Nanobody variants against a putative 3-methyladenine DNA glycosylase

The target is a putative 3-methyladenine DNA glycosylase from Silvanigrellales.

Target sequence: MTFISKDFYLQDAIHVAPQLLGIKINRELKNGKVISGIIVETEAYMPDDPACHASRGVTKRNAPMFEEGGICYVYLIYGIYYCLNVVTGKKGSGQAVLIRALELPSHETNRRAAAGPGKLCRHLAINKEQNGLEFSKLNQIWIEEGIPILPADIQTSSRIGISKGIEMQWRFYIKNNSFVSKQYDTNNTKEIK

Starting nanobody, numbered sequentially along the chain: QVQLQESGGGLVQPGSSLRLSCAASGFTFNEYYMHWVRQAPGKGPEWVSIITGKGGLANYATSVKGRFSISRDNPSKTLYLQMNSLRPEDSAVYYCARGYTFTGLSRGSLNDLEYRGQGTQVTVSS

Structure prediction before any mutation:
């Protein structure tokens, strides 16, 4: 019995990305400890999108993006940071959702330890070993119910750290949530420091 | 086949309470978030409330927070909306809906919902 069925992951990344907001992600470590967080910020990457790894076709590195949705796509950037993506869509489509930030439980003392894609992977101990794995308890990385989010709670913006496709509003985050990697005022017009 | 059927609407005076029900069949009820959405004549739909599949957490539009309470009974596959302190502005057709989508209304139309019921009318008049 799973919270999220395969058909959820078969949707296009632009639909999956906002729907992941409020969802709990869990990572079980080798010692049996489970580290958790609530997804509060995502970005969608579509196959015709010049910012998407898959826009120029299949490579050995990006091959997971072309699998049927429901698996992890994990890659190393700048030689030091891992990024976790949820592969979406039908087999061959080449699309994914980047997880950008997590809200941490109240007992975590470093409140912003998961406020960024590299930070959250470090916090959850996610690395290349999760690349290509299905989200499941058997693979020690899974999602489940979290905080219910209404459409009115969601804000969009351009994606962070890209030079192409900047006009697309495919970054999704929970309004007024201090755990997002970058915040804006209530009108989404000025970044809050 | 997914089926959702709302009931419990009616004509009431301001300040009254109503309890809406939504009977669900054709899917594994406890695996889905459930929603209440309402639409008044001449207005776009408003997402009123959402509840997690296990029923442990809920959220509400600011217009109804503190007055409405969403709940579910997973064994009987039934969703509820308890509406207290009703106001004329709460008058609408109320729909229950199934899905994971928090932004399921792409153009602000009820026709964009993949799975919703036929609706039940709530009318609050003095």
């Amino acid at each position: 019995m799973t919270f999220i069925s395969k058909d959820f992951y078969l949707q296009d990344a632009i639909h999956v990305a906002p729907q992941l907001l409020g969802i709990k992600i869990n990572r079980e470590l080798k010692n049996g400890k489970v580290i958790s967080g609530i997804i509060v910020e995502t970005e969608a990457y579509m196959p015709d999108d010049p910012a998407c790894h898959a826009s120029r076709g299949v490579t050995k590195r990006n091959a997971p993006m072309f699998e049927e949705g429901g698996i992890c796509y994990v890659y190393l950037i700048y030689g030091i940071y891992y990024c976790l993506n949820v592969v979406t869509g039908k087999k061959g489509s080449g699309q994914a959702v980047l997880i950008r930030a997590l809200e941490l439980p109240s007992h975590e003392t470093n409140r912003r330890a998961a406020a960024g894609p590299g930070k959250l992977c470090r916090h959850l101990a996610i690395n290349k070993e999760q690349n290509g794995l299905e989200f499941s308890k058997l693979n020690q990385i899974w999602i489940e119910e979290g905080i219910p989010i209404l459409p009115a709670d969601i804000q969009t913006s351009s994606r962070i750290g890209i030079s192409k496709g900047i006009e697309m509003q495919w970054r999704f985050y929970i309004k007024n949530n201090s755990f997002v990697s970058k915040q804006y005022d209530t009108n989404n017009t000025k970044e809050i420091k | 086949q997914v089926q959702l059927q709302e009931s419990g609407g009616g004509l009431v005076q301001p300040g009254s309470s109503l309890r809406l029900s939504c009977a669900a069949s054709g899917f594994t009820f406890n695996e889905y978030y459930m929603h209440w959405v309402r639409q008044a004549p001449g207005k776009g739909p408003e997402w009123v409330s959402i509840i997690t599949g296990k029923g442990g957490l809920a959220n509400y539009a600011t217009s109804v927070k503190g007055r409405f309470s969403i709940s579910r009974d997973n064994p009987s596959k039934t969703l509820y909306l308890q509406m207290n302190s009703l106001r004329p502005e709460d008058s609408a057709v109320y729909y229950c809906a199934r899905g994971y989508t928090f932004t399921g209304l792409s153009r602000g139309s009820l026709n964009d919902l993949e799975y919703r019921g036929q609706g039940t009318q709530v009318t609050v008049s003095s």

All structures here are computed, so every effect on binding is a prediction rather than a measurement.

Step 1. With N30V, F102K and G108A, predicted affinity increases, and this variant becomes the template, the design on which further swaps are made. In CDR3, Phe102 only grazes target Pro18, Pro151 and Ile154, while Lys102 lies loosely by target Asp7 and Gln19. Binder positions 30 and 108 make no steady contact before or after. The pose shifts, bringing binder Leu57 against target Glu145 and letting binder Thr103 hydrogen-bond to target Gln19, which may explain the gain.

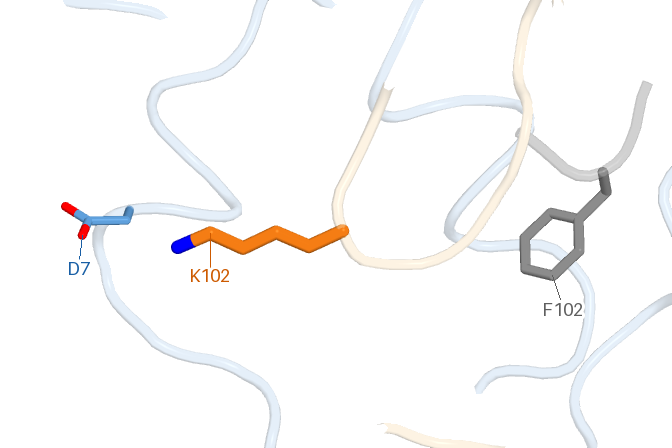
F102K near target Asp7, with the old side chain gray, the new one orange and target residues blue. These views use one predicted model apiece and draw its polar contacts as dashes; the text goes by what most predictions agree on, which may be fewer bonds.

Step 2. The T103Y variant is predicted to bind more tightly and becomes the template. Binder Thr103 hydrogen-bonds to target Gln19; Tyr103 gives up that bonding but keeps the packing, reaches target Phe8 and hydrogen-bonds to target Ser5. The larger ring plausibly spans this surface better. Binder Lys102 also gains a salt bridge to target Asp7, while binder Ser106 and Ala108 settle against target His15 and Ile154, respectively.

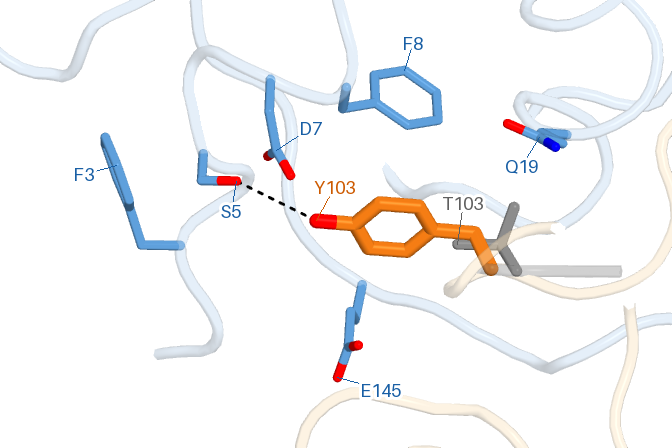
T103Y with target Ser5, Phe8 and Gln19.

Step 3. T101K and Y103K sharply decrease predicted affinity. In the template's CDR3, Thr101 hydrogen-bonds to target Gln19, and Tyr103 lies against target Phe8 and Gln19. The variant cannot be placed reliably, so its contacts are unknown. Flexible, charged lysines may be poor substitutes for a short hydroxyl side chain and an aromatic ring.

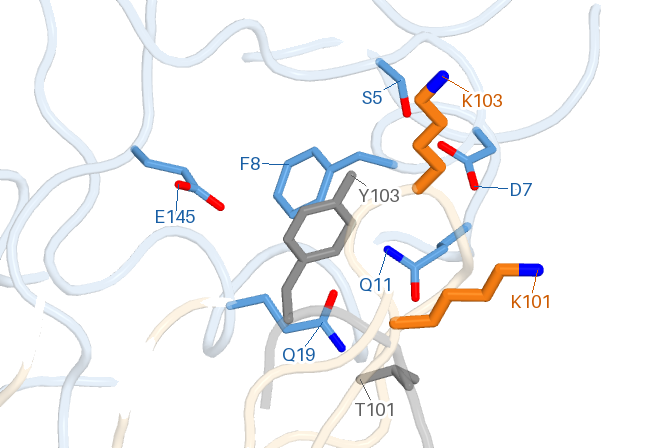
Y103K and T101K with target Ser5, Phe8 and Gln19.

Step 4. With N59G alone, the nanobody is predicted to bind far more weakly. Asn59 in CDR2 rests against target Ile147 and Pro148 and hydrogen-bonds to the Pro148 backbone. Glycine has no side chain to do either, and no dependable pose emerges, suggesting that the amide helps anchor CDR2 on this target loop.

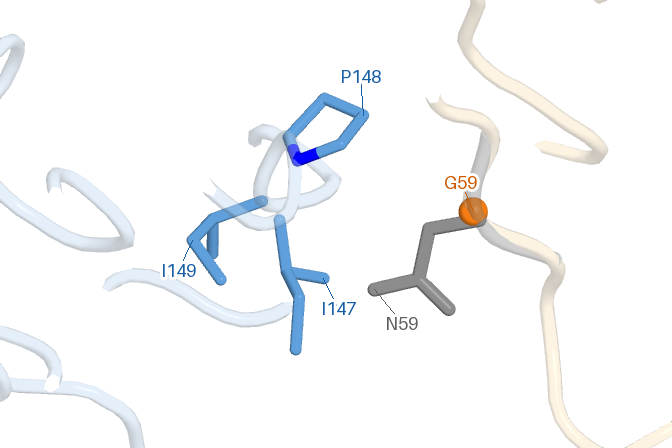
N59G with target Ile147, Pro148 and Ile149.

Step 5. Y33N, T52I and A58L together cause a large decrease in predicted affinity. Tyr33 in CDR1 and Thr52 in CDR2 both press against target Glu145 and Pro148, and Tyr33 hydrogen-bonds to the glutamate; binder Ala58 only brushes the proline. Losing the ring and hydroxyl groups may be costly, but the variant's pose is uncertain and no swap can be singled out.

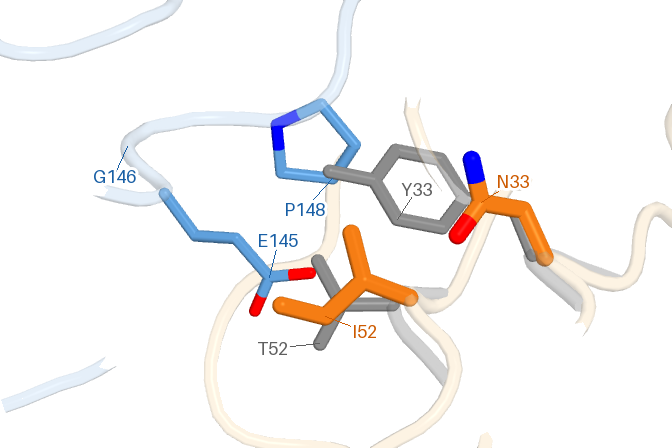
T52I and Y33N with target Glu145, Gly146 and Pro148.

Step 6. The variant carrying E31N, Y103T and D112E is predicted to bind much more weakly and has no reliable pose. Binder Glu31 and Asp112 lack steady target contacts in the template. Removing Tyr103 from target Ser5 and Phe8 is therefore the likeliest cause, consistent with step 2, although the other swaps may contribute.

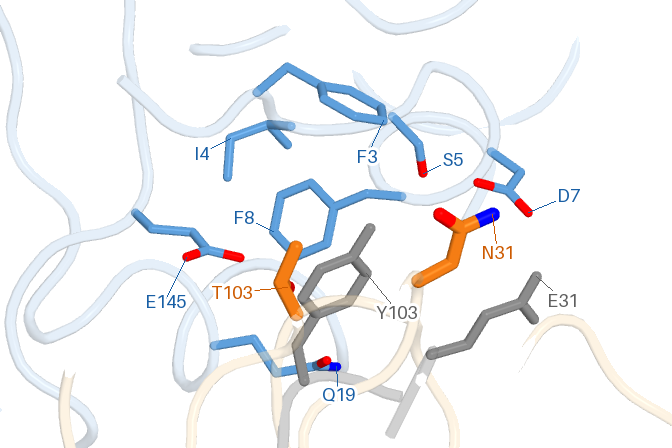
Y103T and E31N with target Ser5, Phe8 and Gln19.

Step 7. N111G leaves predicted affinity essentially unchanged, and the template stays as it is. Neither asparagine nor glycine at this CDR3 position makes steady contact with the target, so the side chain appears dispensable in this pose.

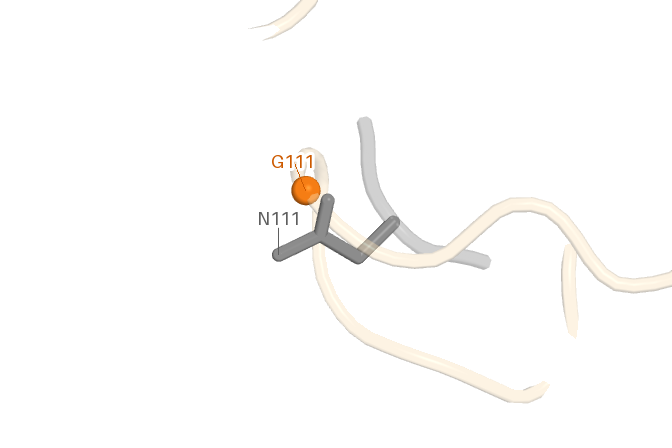
N111G, with no target residue close enough to be drawn.

Step 8. After Y103T, G104P and S106G, predicted affinity decreases steeply. Besides the Tyr103 ring, the binder loses Ser106, which touches and hydrogen-bonds to target His15. Binder Gly104 only skims target Gln19, but proline there could restrict the shape of CDR3. The variant has no trustworthy pose, and these effects cannot be separated.

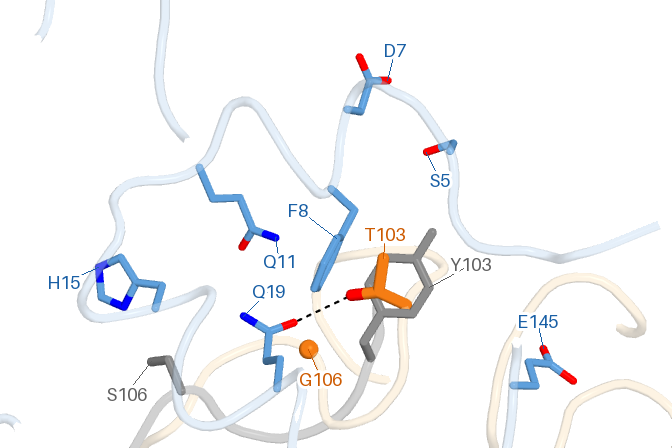
Y103T and S106G with target Phe8, His15 and Gln19.

Step 9. Combining Y33M with Y103G gives a variant predicted to bind far more weakly. The template sets Tyr33 against target Glu145 and Pro148, and Tyr103 against target Phe8 and Gln19. Neither replacement offers a ring or a hydroxyl, so both patches may suffer, although no convincing pose is available to show it.

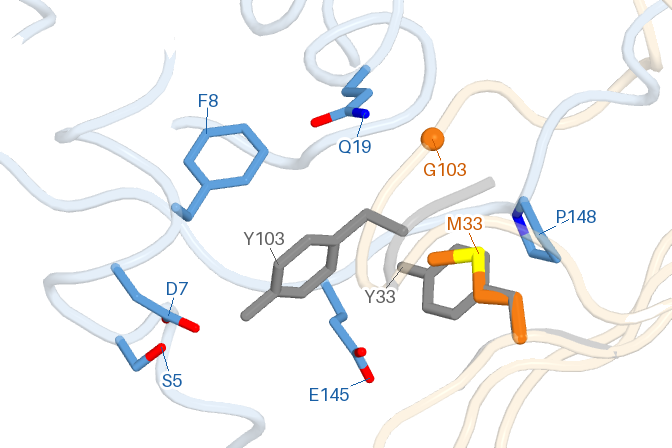
Y103G and Y33M with target Phe8, Gln19, Glu145 and Pro148.

Step 10. T52Y and A58L greatly decrease predicted affinity and leave the pose unresolved. Binder Thr52 fits against target Glu145 and Pro148, with binder Ala58 at the edge of that proline. As in step 5, both CDR2 residues grow, so crowding is a reasonable inference, but neither position is tested alone.

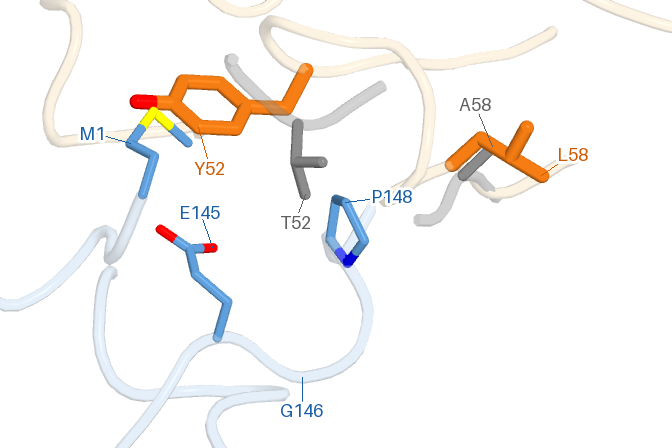
T52Y and A58L with target Glu145, Gly146 and Pro148.

Step 11. With Y103F and A108G, the nanobody is predicted to bind more weakly. Binder Phe103 still lies against target Phe8 and Gln19 but loses the hydrogen bond to target Ser5. Binder Gly108 gives up alanine's contact with target Ile154 and merely brushes target Pro151 and Ala152. Packing between binder Thr52 and target Glu145 also lapses. The missing hydroxyl, the missing methyl or both could be responsible.

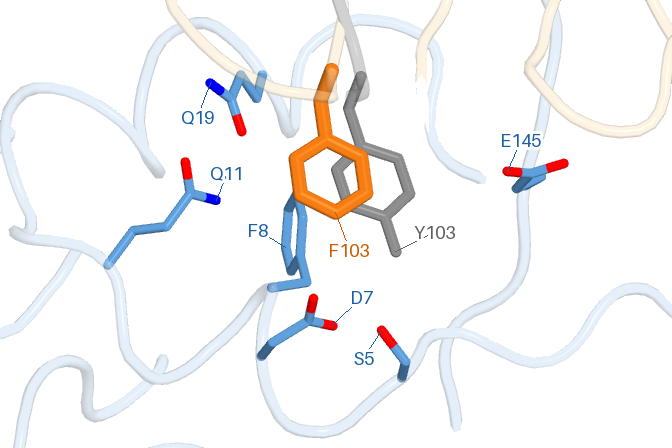
Y103F with target Ser5, Phe8 and Gln19.

Step 12. A58T and S106N decrease predicted affinity. Binder Thr58, like alanine, scarcely reaches target Pro148. Binder Asn106 keeps a hydrogen bond to target His15 but loses serine's packing there, hinting that the smaller residue fits better. A new contact between framework Trp47 and target Ala152 evidently does not compensate.

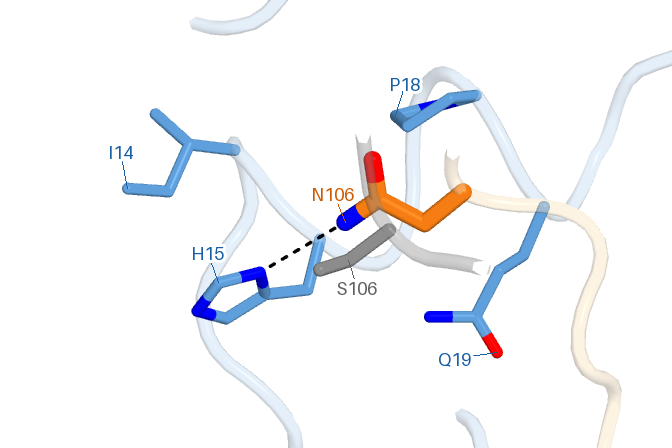
S106N with target Ile14, His15, Pro18 and Gln19.

Step 13. The L105S variant is predicted to bind about as tightly as the template, and the swap is not kept. Both leucine and serine at this CDR3 position touch target Pro151, so leucine's extra hydrophobic bulk seems to add little in this pose.

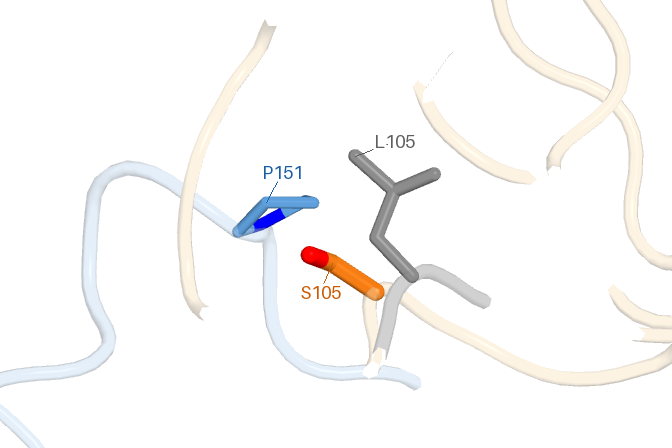
L105S with target Pro151.

Step 14. V30N and K102I increase predicted affinity, and both enter the template. Binder position 30 still makes no steady contact, which points to position 102 without proving it. Lys102 had a salt bridge to target Asp7; Ile102 instead nestles against target Ile4, Phe8 and Glu145, and its backbone hydrogen-bonds to that of target Ser5. Burying a branched hydrophobic side chain may be worth more than the charge pair. The pose also shifts: binder Tyr100 replaces Thr101 as a hydrogen-bond partner of target Gln19, binder Trp47 meets target Ala152, and binder Tyr103 leaves target Ser5 and Phe8 for Thr2.

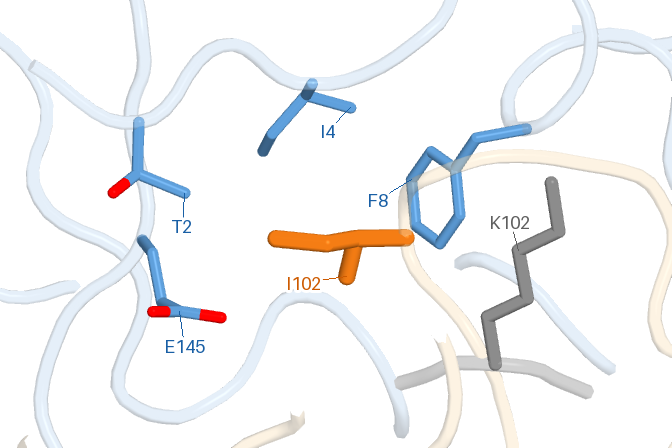
K102I with target Thr2, Ile4, Phe8 and Glu145.

Step 15. With I102F, Y103T and L110I, predicted affinity decreases sharply. In the template, binder Ile102 fits against target Ile4, Phe8 and Glu145, while binder Tyr103 and Leu110 touch target Thr2 and Ile154, respectively. Positions 102 and 110 stay hydrophobic, so shape may matter, but the lost tyrosine could also explain the result. The variant cannot be positioned with confidence.

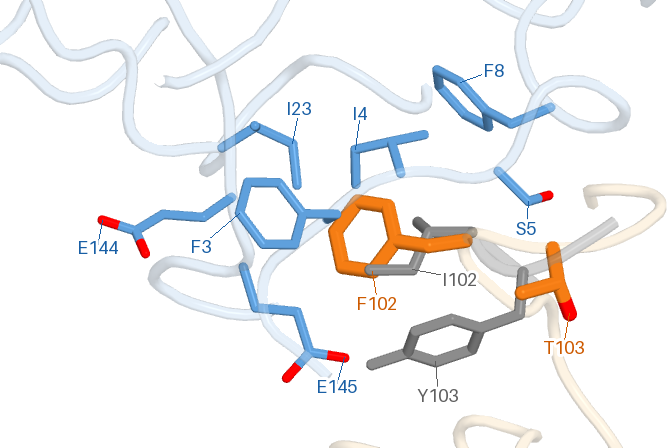
I102F and Y103T with target Ile4, Ser5, Phe8 and Glu145.

Step 16. The L105D variant is predicted to bind much more weakly. In the current template, binder Leu105 lies against target Asp7, Leu10 and Gln11; Asp105 retains only the Asp7 contact, placing like charges together. The pose shifts, binder Ser106 and Arg107 lose their hydrogen bonds to target Gln11, and binder Trp47 leaves target Ala152. Repulsion and lost hydrophobic contact are both plausible. The tolerance of serine in step 13 involves an uncharged residue in a different pose.

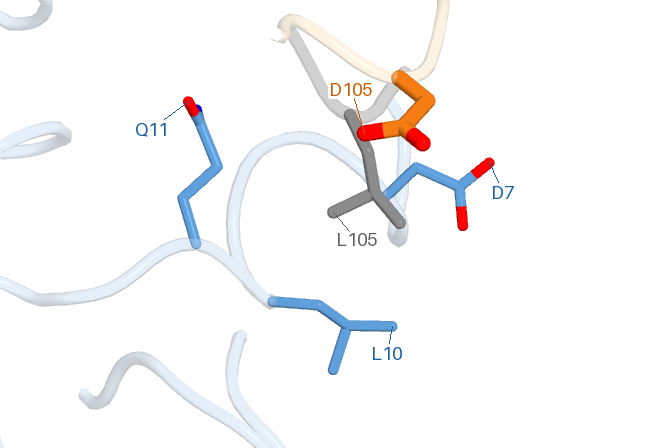
L105D with target Asp7, Leu10 and Gln11.

Step 17. I50F, Y100H and G104N produce a large decrease in predicted affinity, with no dependable pose. Binder Ile50 lies along target Pro148, Ile149 and Leu150, where phenylalanine may be too bulky. Binder Tyr100 hydrogen-bonds to the backbone of target Gln19, which the shorter histidine may not reach. Binder Gly104 skims target Ser5, Asp7, Phe8 and Gln11, perhaps leaving little room for a side chain.

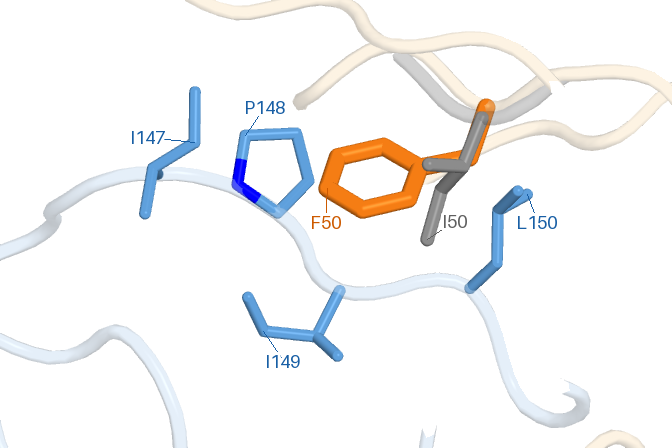
I50F with target Ile147, Pro148, Ile149 and Leu150.

Step 18. With L57F and N111G, the nanobody is predicted to bind more tightly, and both swaps are kept. In CDR2, Leu57 touches target Gly146 and Pro148, whereas Phe57 also covers target Glu145 and Ile147. Binder position 111 only grazes target Pro151 before and after. Since N111G alone is neutral in step 7, albeit in an earlier pose, the broad ring is the probable source of the gain.

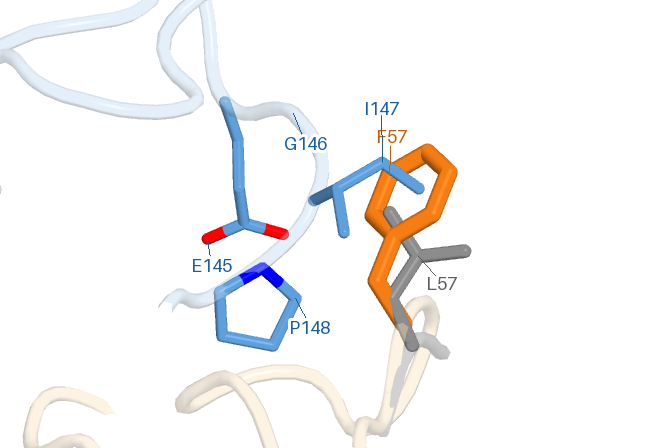
L57F with target Glu145, Gly146, Ile147 and Pro148.

The step 18 variant is the best overall and is predicted to bind far more tightly than the start. It differs from the start by L57F, F102I, T103Y, G108A and N111G.

Final sequence: QVQLQESGGGLVQPGSSLRLSCAASGFTFNEYYMHWVRQAPGKGPEWVSIITGKGGFANYATSVKGRFSISRDNPSKTLYLQMNSLRPEDSAVYYCARGYTIYGLSRASLGDLEYRGQGTQVTVSS

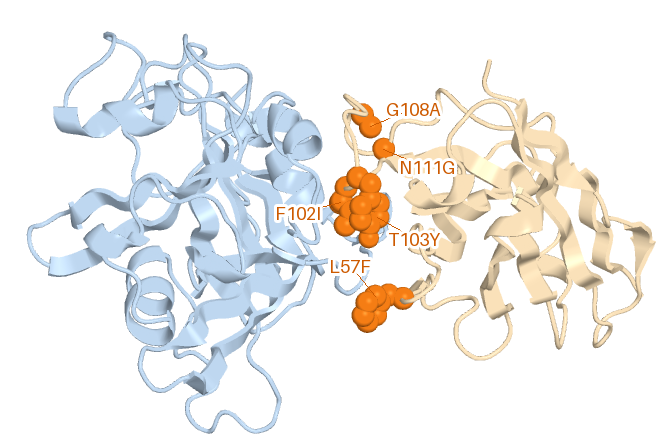
The whole final complex, with the target pale blue, the binder pale orange and side chains that differ from the start as orange spheres.

The predictions favor a binder that covers two regions of this target. Along target Glu145 to Ala152, they favor aromatic binder residues at 33 and 57, an aliphatic Ile50, a compact, hydrogen-bonding Thr52 and an Asn59 that reaches the backbone of target Pro148. Binder His35, Trp47 and Leu110 extend this surface over target Pro151.

Near the target's N-terminus, they favor a branched hydrophobic residue at binder position 102 against target Ile4 and Phe8, binder Tyr100 on target Gln19, and an uncharged residue such as leucine at binder position 105. The backbone of binder Arg107 and Ala108 adds hydrogen bonds to target Gln11, His15 and Gln19. Tyrosine is favored at binder position 103, although its contacts are clearest in the earlier pose.

The changes most clearly disfavored in the binder are removing the Asn59 side chain and placing an acid at 105 beside target Asp7. Enlarging binder positions 50, 52 or 58, or replacing Tyr33, also looks unfavorable, though that evidence comes only from combined swaps.